Biochemist: Which surface of the target, U6 snRNA-associated Sm-like protein LSm8, does this minibinder cover?

Target: MSTALESYIHRTVAIVTSDGRMIVGTLKGFDQAINLILDESHERVFSSSQGVEQVVLGLYIVRGDNVAVIGEIDEETDSALDLGNIRAEPLNSVVH

Starting binder: SDEEIERKLKEKFEKVLNEVAKVLKEKGVSEEEIKEIIEKLKKARGKPFIYILNLVRQLLKKLKRKFILVFRPNGGVQAIEKEIEN

Co-folded model of the target and the binder:
Amino acid sequence: MSTALESYIHRTVAIVTSDGRMIVGTLKGFDQAINLILDESHERVFSSSQGVEQVVLGLYIVRGDNVAVIGEIDEETDSALDLGNIRAEPLNSVVH
Amino acid sequence: SDEEIERKLKEKFEKVLNEVAKVLKEKGVSEEEIKEIIEKLKKARGKPFIYILNLVRQLLKKLKRKFILVFRPNGGVQAIEKEIEN
């Protein structure tokens, strides 16, 4: 069993999915397949031309086969971020 | 001070690089693959943490084995290998 996720229960996490979405929410639970239950969640949508947009999701389940990266959000530093000024390529972008 | 903040961010970034290398080595990823990942991560110095997380995703997709990396605010990193269930 992975004990890495037990310490993240009730913490705010950012989940980067294999298809390039970033879902931020409070980790409420997980299982052996790394299916994640997030509460008060939103998606952060990145753009090279605009600030980060937030799309509210609420209670959301990220399927374990789609989990790629997990990062704990430090609320102090995150609340200091100016998401409207962050510019980055969309996470799901593909070079053609 | 701004100098103190910059020094702490540099130290945290270096810890993240070392931790990523350490956890991938512990899981048996080749030194060549690890070196390539670290070199590309170094180019993201100064980028927001959330951007770095996506870069990690992109780099991990190049590996034949599926890993989930879990990042802590202090720079610690843990790895979970996803297995094909029988």
């Amino acid at each position: 069993m992975s004990t890495a996720l037990e310490s993240y229960i009730h913490r705010t996490v950012a989940i980067v999915t294999s298809d390039g979405r970033m879902i931020v929410g409070t980790l409420k639970g997980f299982d052996q397949a790394i299916n994640l239950i997030l509460d008060e969640s939103h998606e952060r949508v990145f753009s090279s031309s605009q600030g980060v947009e937030q799309v509210v999701l609420g209670l959301y389940i990220v399927r374990g086969d789609n989990v790629a990266v997990i990062g704990e959000i430090d609320e102090e530093t995150d609340s200091a971020l100016d998401l409207g000024n962050i510019r980055a390529e969309p996470l799901n972008s593909v070079v053609h | 001070s701004d100098e103190e903040i910059e020094r702490k961010l540099k130290e945290k970034f270096e810890k993240v690089l070392n931790e990523v290398a350490k956890v991938l080595k512990e899981k048996g990823v080749s030194e060549e693959e690890i070196k390539e990942i670290i070199e590309k991560l170094k180019k993201a110095r100064g980028k927001p943490f959330i951007y770095i997380l996506n870069l990690v995703r992109q780099l991990l997709k190049k590996l034949k084995r599926k890993f989930i990396l879990v990042f802590r605010p202090n720079g610690g990193v843990q790895a979970i290998e996803k297995e094909i269930e029988n």

Structural biologist: Mainly the target strand from Ala68 to Glu72 and the hydrophobic patch beside it. The binder's first strand pairs with that strand, while its third helix lies across target Val16, Met22 and Phe46. All structures and binding effects here are computed, not measured.

Biochemist: What about the first trial, binder Leu69 to Gln with Ile80 to Met?

Structural biologist: Leu69 pairs its backbone with target Ile70, and Ile80 touches target Ile34. Predicted binding is greatly reduced, with no reliable placement of the binder. Either mutation could be responsible.

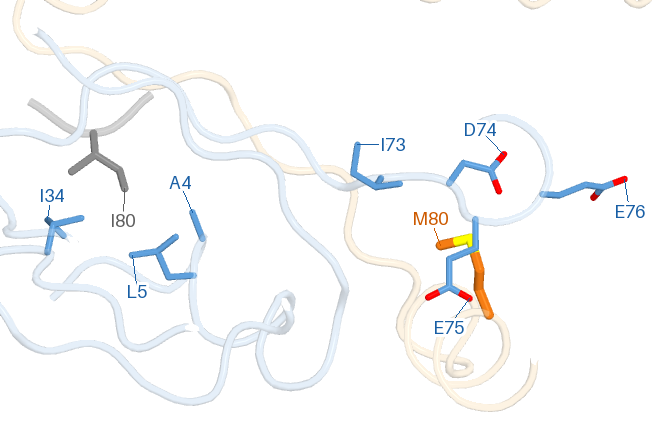
Ile80 to Met, overlaid on the earlier pose near target Leu5 and Ile34, with the old side chain gray, the new orange and the target blue. Only one of the repeated predictions is pictured each time, with dashes for its possible hydrogen bonds; the text goes by what most predictions agree on, which may be fewer bonds.

Biochemist: And Leu69 to Lys with Phe71 to Met?

Structural biologist: Phe71 continues Leu69's pairing, bonding to target Ile70, Glu72 and Tyr8 and touching target Val69. The modelled interaction gets much weaker, and the pose is uncertain. Both original side chains may support the pairing strand.

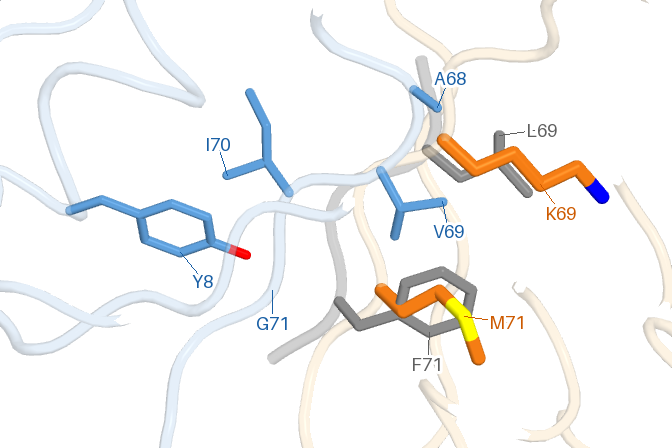
Leu69 to Lys and Phe71 to Met beside target Tyr8, Val69 and Ile70.

Biochemist: In the helix, Leu53 to Val with Arg57 to Lys?

Structural biologist: Leu53 covers target Val69 and Gly71. Arg57 lies against target Val16, Gly20 and Ala68, hydrogen-bonding to the target backbone at Ser18 and Leu91. The pair is expected to hurt badly. No dependable complex emerges; perhaps the shorter side chains lack reach.

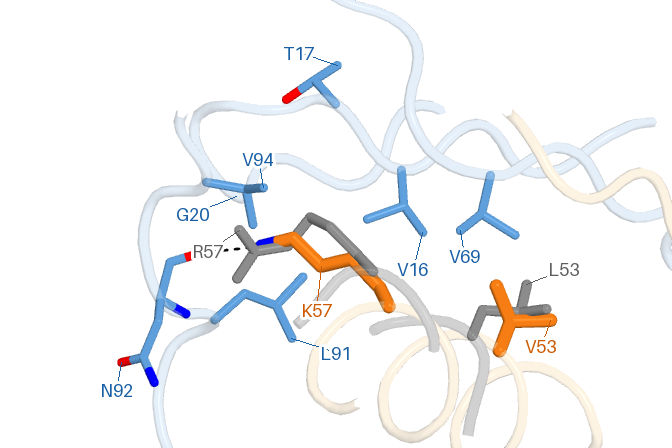
Leu53 to Val and Arg57 to Lys near target Val16, Val69 and Leu91.

Biochemist: Leu69 to Lys with Ile80 to Val?

Structural biologist: The originals meet target Ile70 and Ile34, respectively. This variant is far less likely to bind, by the model, and has no clear pose. Lost hydrophobic bulk at either site might explain it.

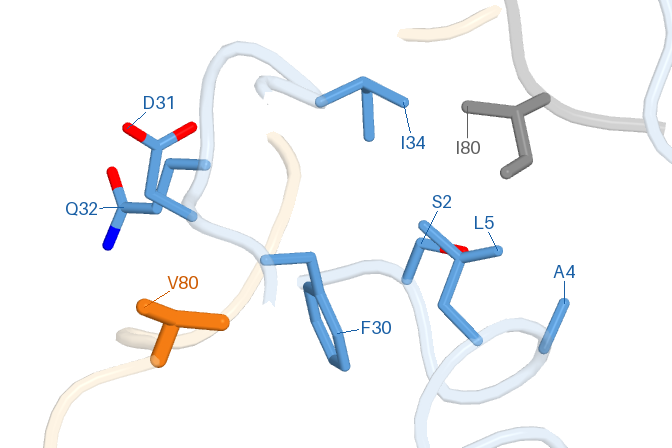
Ile80 to Val, overlaid near target Leu5 and Ile34.

Biochemist: How about Pro73 to Lys with Ile80 to Ala?

Structural biologist: Pro73 rests against target Glu72, and Ile80 against target Ile34. Predicted binding is reduced. Lys73 bonds through its backbone to target Glu72 and reaches target Asp74, but Ala80 only grazes target Ile34, a loss that may outweigh those gains.

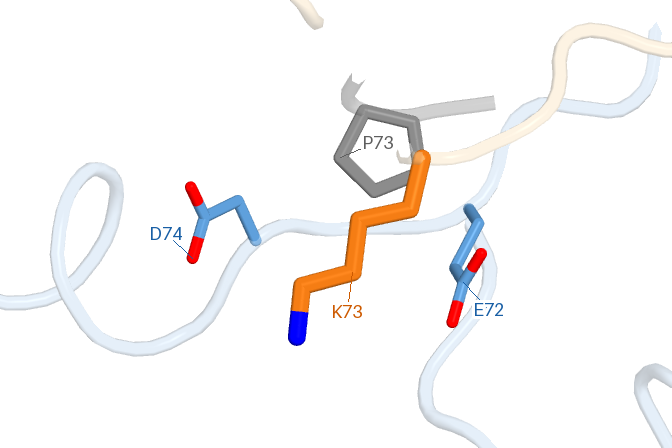
Pro73 to Lys beside target Glu72 and Asp74.

Biochemist: Val70 to Gln alone?

Structural biologist: Val70 sits against target Tyr8 and Ile70. The mutation is predicted to be strongly deleterious, leaving the pose unresolved. A polar amide probably suits this hydrophobic spot poorly.

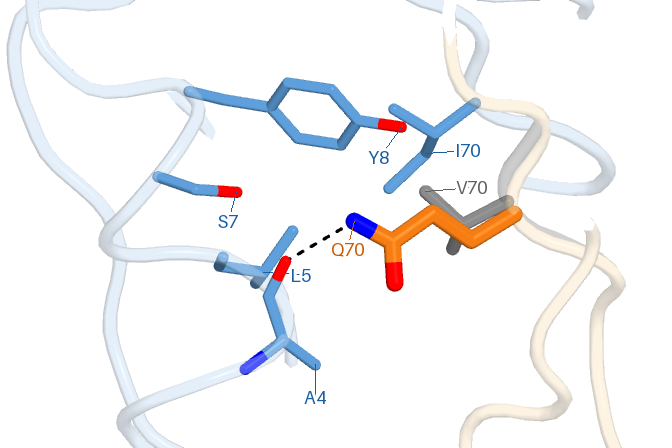
Val70 to Gln beside target Tyr8 and Ile70.

Biochemist: Leu60 to Arg?

Structural biologist: Leu60 just brushes target Ala68 and Val69. The modelled interaction gets much weaker, with no trustworthy arrangement. Such light contact explains little, though a charge might disturb the binder's own packing.

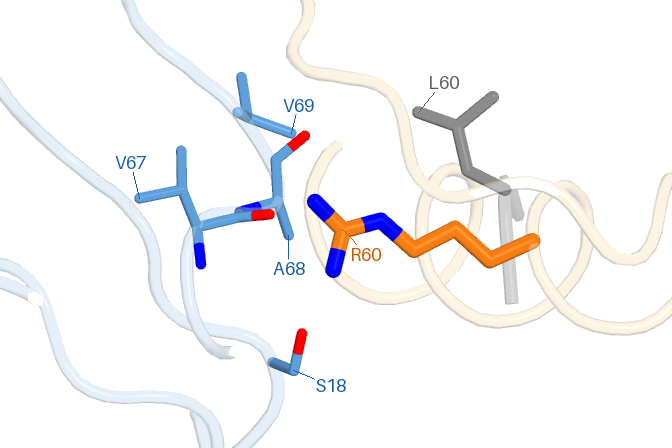
Leu60 to Arg, overlaid near target Ala68 and Val69.

Biochemist: What does Lys66 to Ile do?

Structural biologist: Lys66 has no lasting contact with the target. Predicted binding is sharply reduced and the placement becomes uncertain, which the contacts don't explain.

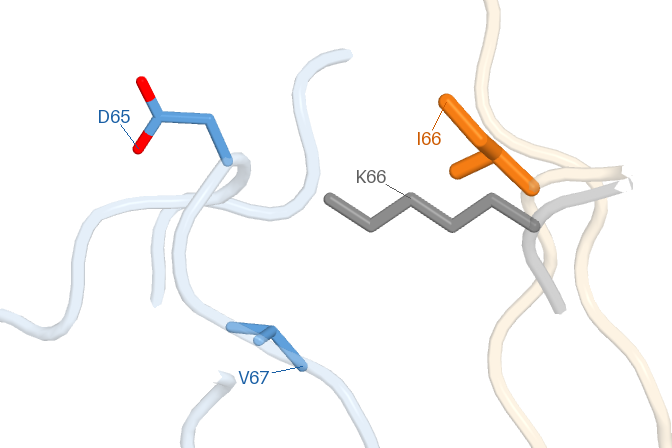
Lys66 to Ile near target Asp65 and Val67.

Biochemist: Phe49 to His?

Structural biologist: Phe49 lies over target Gly71. Predicted binding is essentially unchanged. His49 hydrogen-bonds to the backbone of target Glu72, while binder Arg57 loses its bond to target Leu91, possibly an even trade. The working design keeps Phe49.

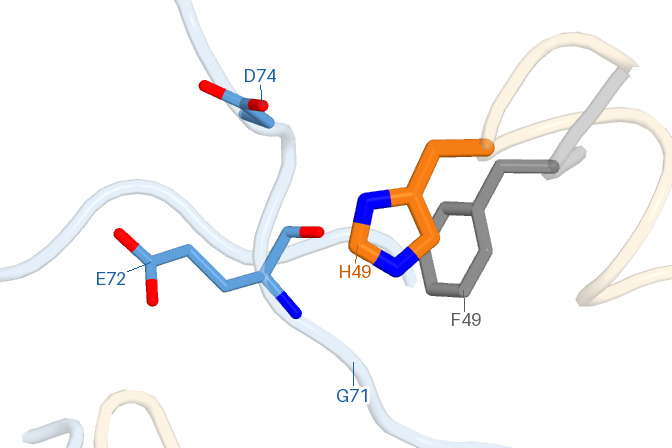
Phe49 to His beside target Gly71 and Glu72.

Biochemist: Lys27 to Met with Lys82 to Tyr?

Structural biologist: Lys27 has no regular target partner; Lys82 bonds to the backbone of target Gly64. The pair is expected to hurt. Tyr82 touches target Ile34 instead, and binder Gln78 leaves target Ala4. New contacts with the target's tail apparently don't compensate.

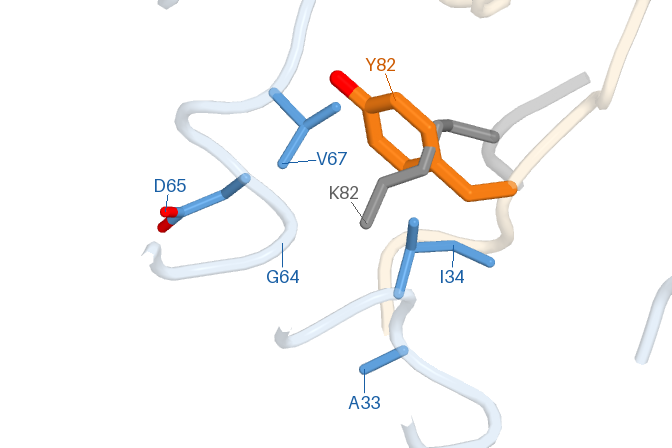
Lys82 to Tyr near target Ile34 and Gly64.

Biochemist: Still from the starting sequence, Val16 to Ile with Pro73 to Glu?

Structural biologist: Binder Val16 makes no persistent target contact, and Pro73 touches target Glu72. The modelled interaction gets stronger, and both mutations enter the working design. Ile16 stays off the interface. Glu73 bonds through its backbone to target Glu72 and touches target Asp74, which gains a salt bridge with binder Lys8. Those gains may outweigh the crowding of negative charges, though neither mutation is tested alone.

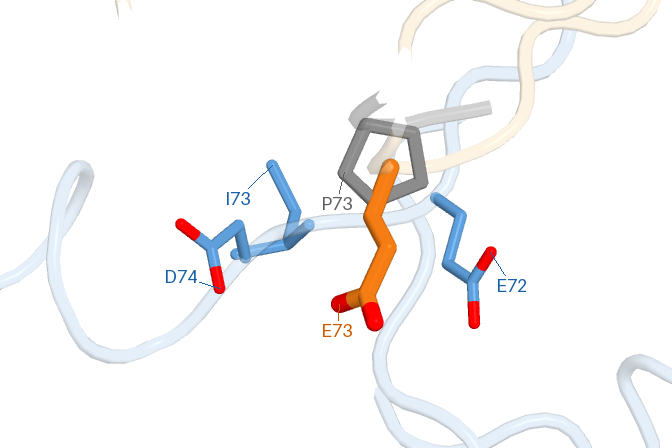
Pro73 to Glu beside target Glu72, Ile73 and Asp74.

Biochemist: On that design, Leu69 to Lys by itself?

Structural biologist: Leu69's contact is its backbone pairing with target Ile70. The variant is much less likely to bind, by the model, and finds no settled pose. Lysine offers the same backbone, so the side chain seems to matter, perhaps by holding the strand in place.

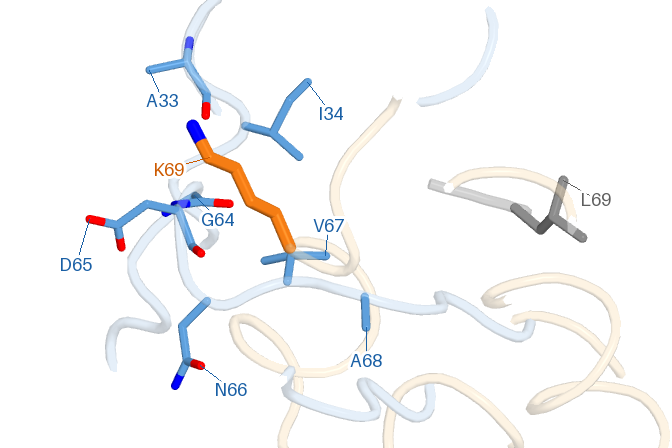
Leu69 to Lys, overlaid near target Val67 and Ala68.

Biochemist: Phe67 to Ala?

Structural biologist: Phe67 doesn't consistently touch the target. The mutation is predicted to be highly deleterious, with no credible pose. Interface contacts don't account for this; the ring may brace the binder's fold.

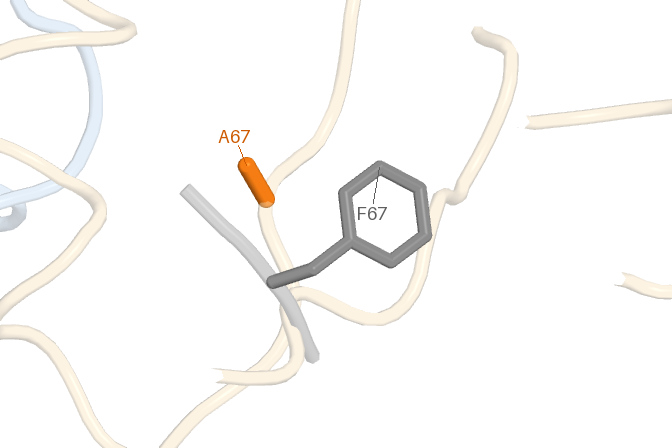
Phe67 to Ala, overlaid on the earlier pose, with no target residue close enough to draw.

Biochemist: And Ile80 to Arg?

Structural biologist: In the working design, Ile80 leans on target Leu5. Predicted binding is greatly reduced, and the binder's position is unclear. A long, charged side chain probably fits that nonpolar surface badly.

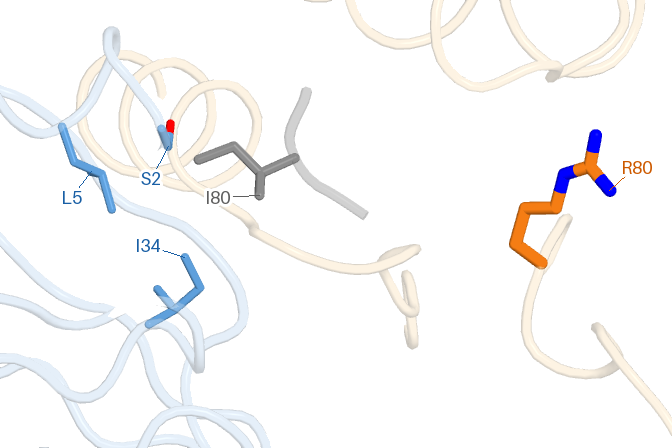
Ile80 to Arg, overlaid near target Leu5 and Ile34.

Biochemist: What about Pro48 to Phe with Glu73 to Pro?

Structural biologist: Pro48 contacts target Leu81 and Ile86; Glu73 contacts target Glu72 and Asp74. The modelled interaction gets much weaker. Phe48 keeps the same partners, but the backbone bond at 73 disappears, as does binder Lys8's salt bridge. Proline's missing amide hydrogen is a plausible cause, although Phe48 may contribute.

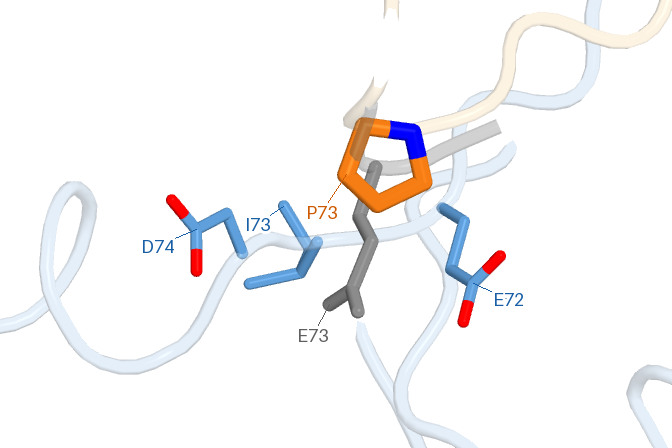
Glu73 to Pro beside target Glu72 and Asp74.

Biochemist: Asn54 to Met?

Structural biologist: Asn54 touches target Leu91. Predicted binding is improved, so Met54 joins the working design. It keeps that contact and reaches target Val16, Met22 and Phe46. A flexible, nonpolar side chain likely fills this hydrophobic patch better than a short amide.

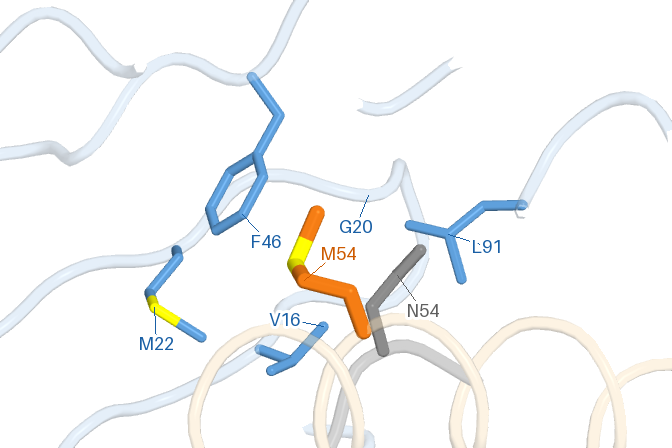
Asn54 to Met among target Val16, Met22, Phe46 and Leu91.

Biochemist: Ile68 to Phe with Leu69 to Met?

Structural biologist: Ile68 nestles among target Ile34, Val67 and Ile70, and Leu69 pairs with that same Ile70. Together they are expected to hurt. Phe68 adds packing with target Ala68, and Met69 adds a backbone bond to it, so the contacts leave the decline unexplained.

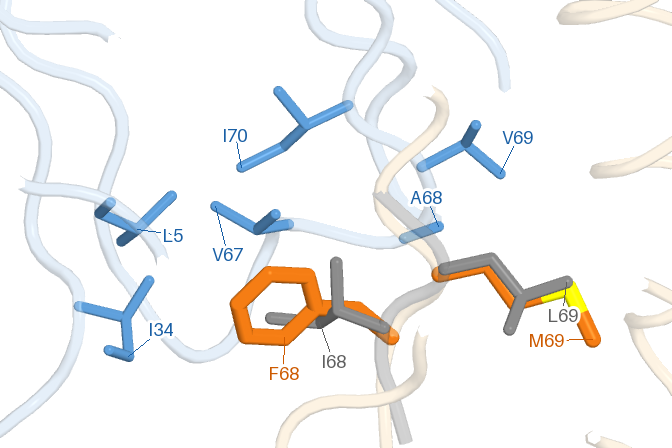
Ile68 to Phe and Leu69 to Met near target Ile34, Ala68 and Ile70.

Biochemist: Which design comes out best overall?

Structural biologist: The one carrying Val16 to Ile, Asn54 to Met and Pro73 to Glu. Its predicted binding is greatly improved over the start, and its interface is confidently modelled.

Final binder: SDEEIERKLKEKFEKILNEVAKVLKEKGVSEEEIKEIIEKLKKARGKPFIYILMLVRQLLKKLKRKFILVFRENGGVQAIEKEIEN

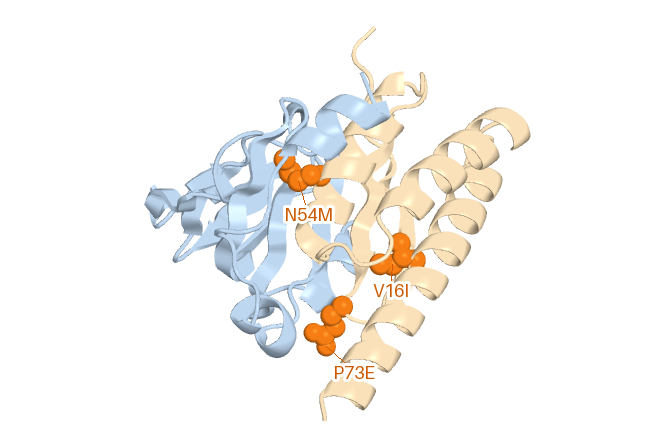
The whole final complex, with the target pale blue, the binder pale orange and side chains that differ from the start as orange spheres.

Biochemist: So what does this target want from a binder?

Structural biologist: The predictions favor a hydrophobic strand, with binder Leu69 and Phe71 pairing along the target backbone while Ile68, Val70 and nearby Ile80 cover nonpolar surface. On the helix, they favor hydrophobic Ile50, Leu53 and Met54 around target Met22, with binder Arg57 donating a hydrogen bond to the target backbone, as Lys82 does elsewhere. Binder position 49 accepts Phe or His. At 73, they lean toward Glu, with its backbone bond, over Pro, though that evidence comes from paired mutations.

They argue against charge at binder positions 60, 69 and 80, a polar amide at 70, and shortening 53 and 57 together. Binder Lys66 and Phe67 also look worth keeping despite lacking steady target contacts, and extra contacts alone don't guarantee better predicted binding.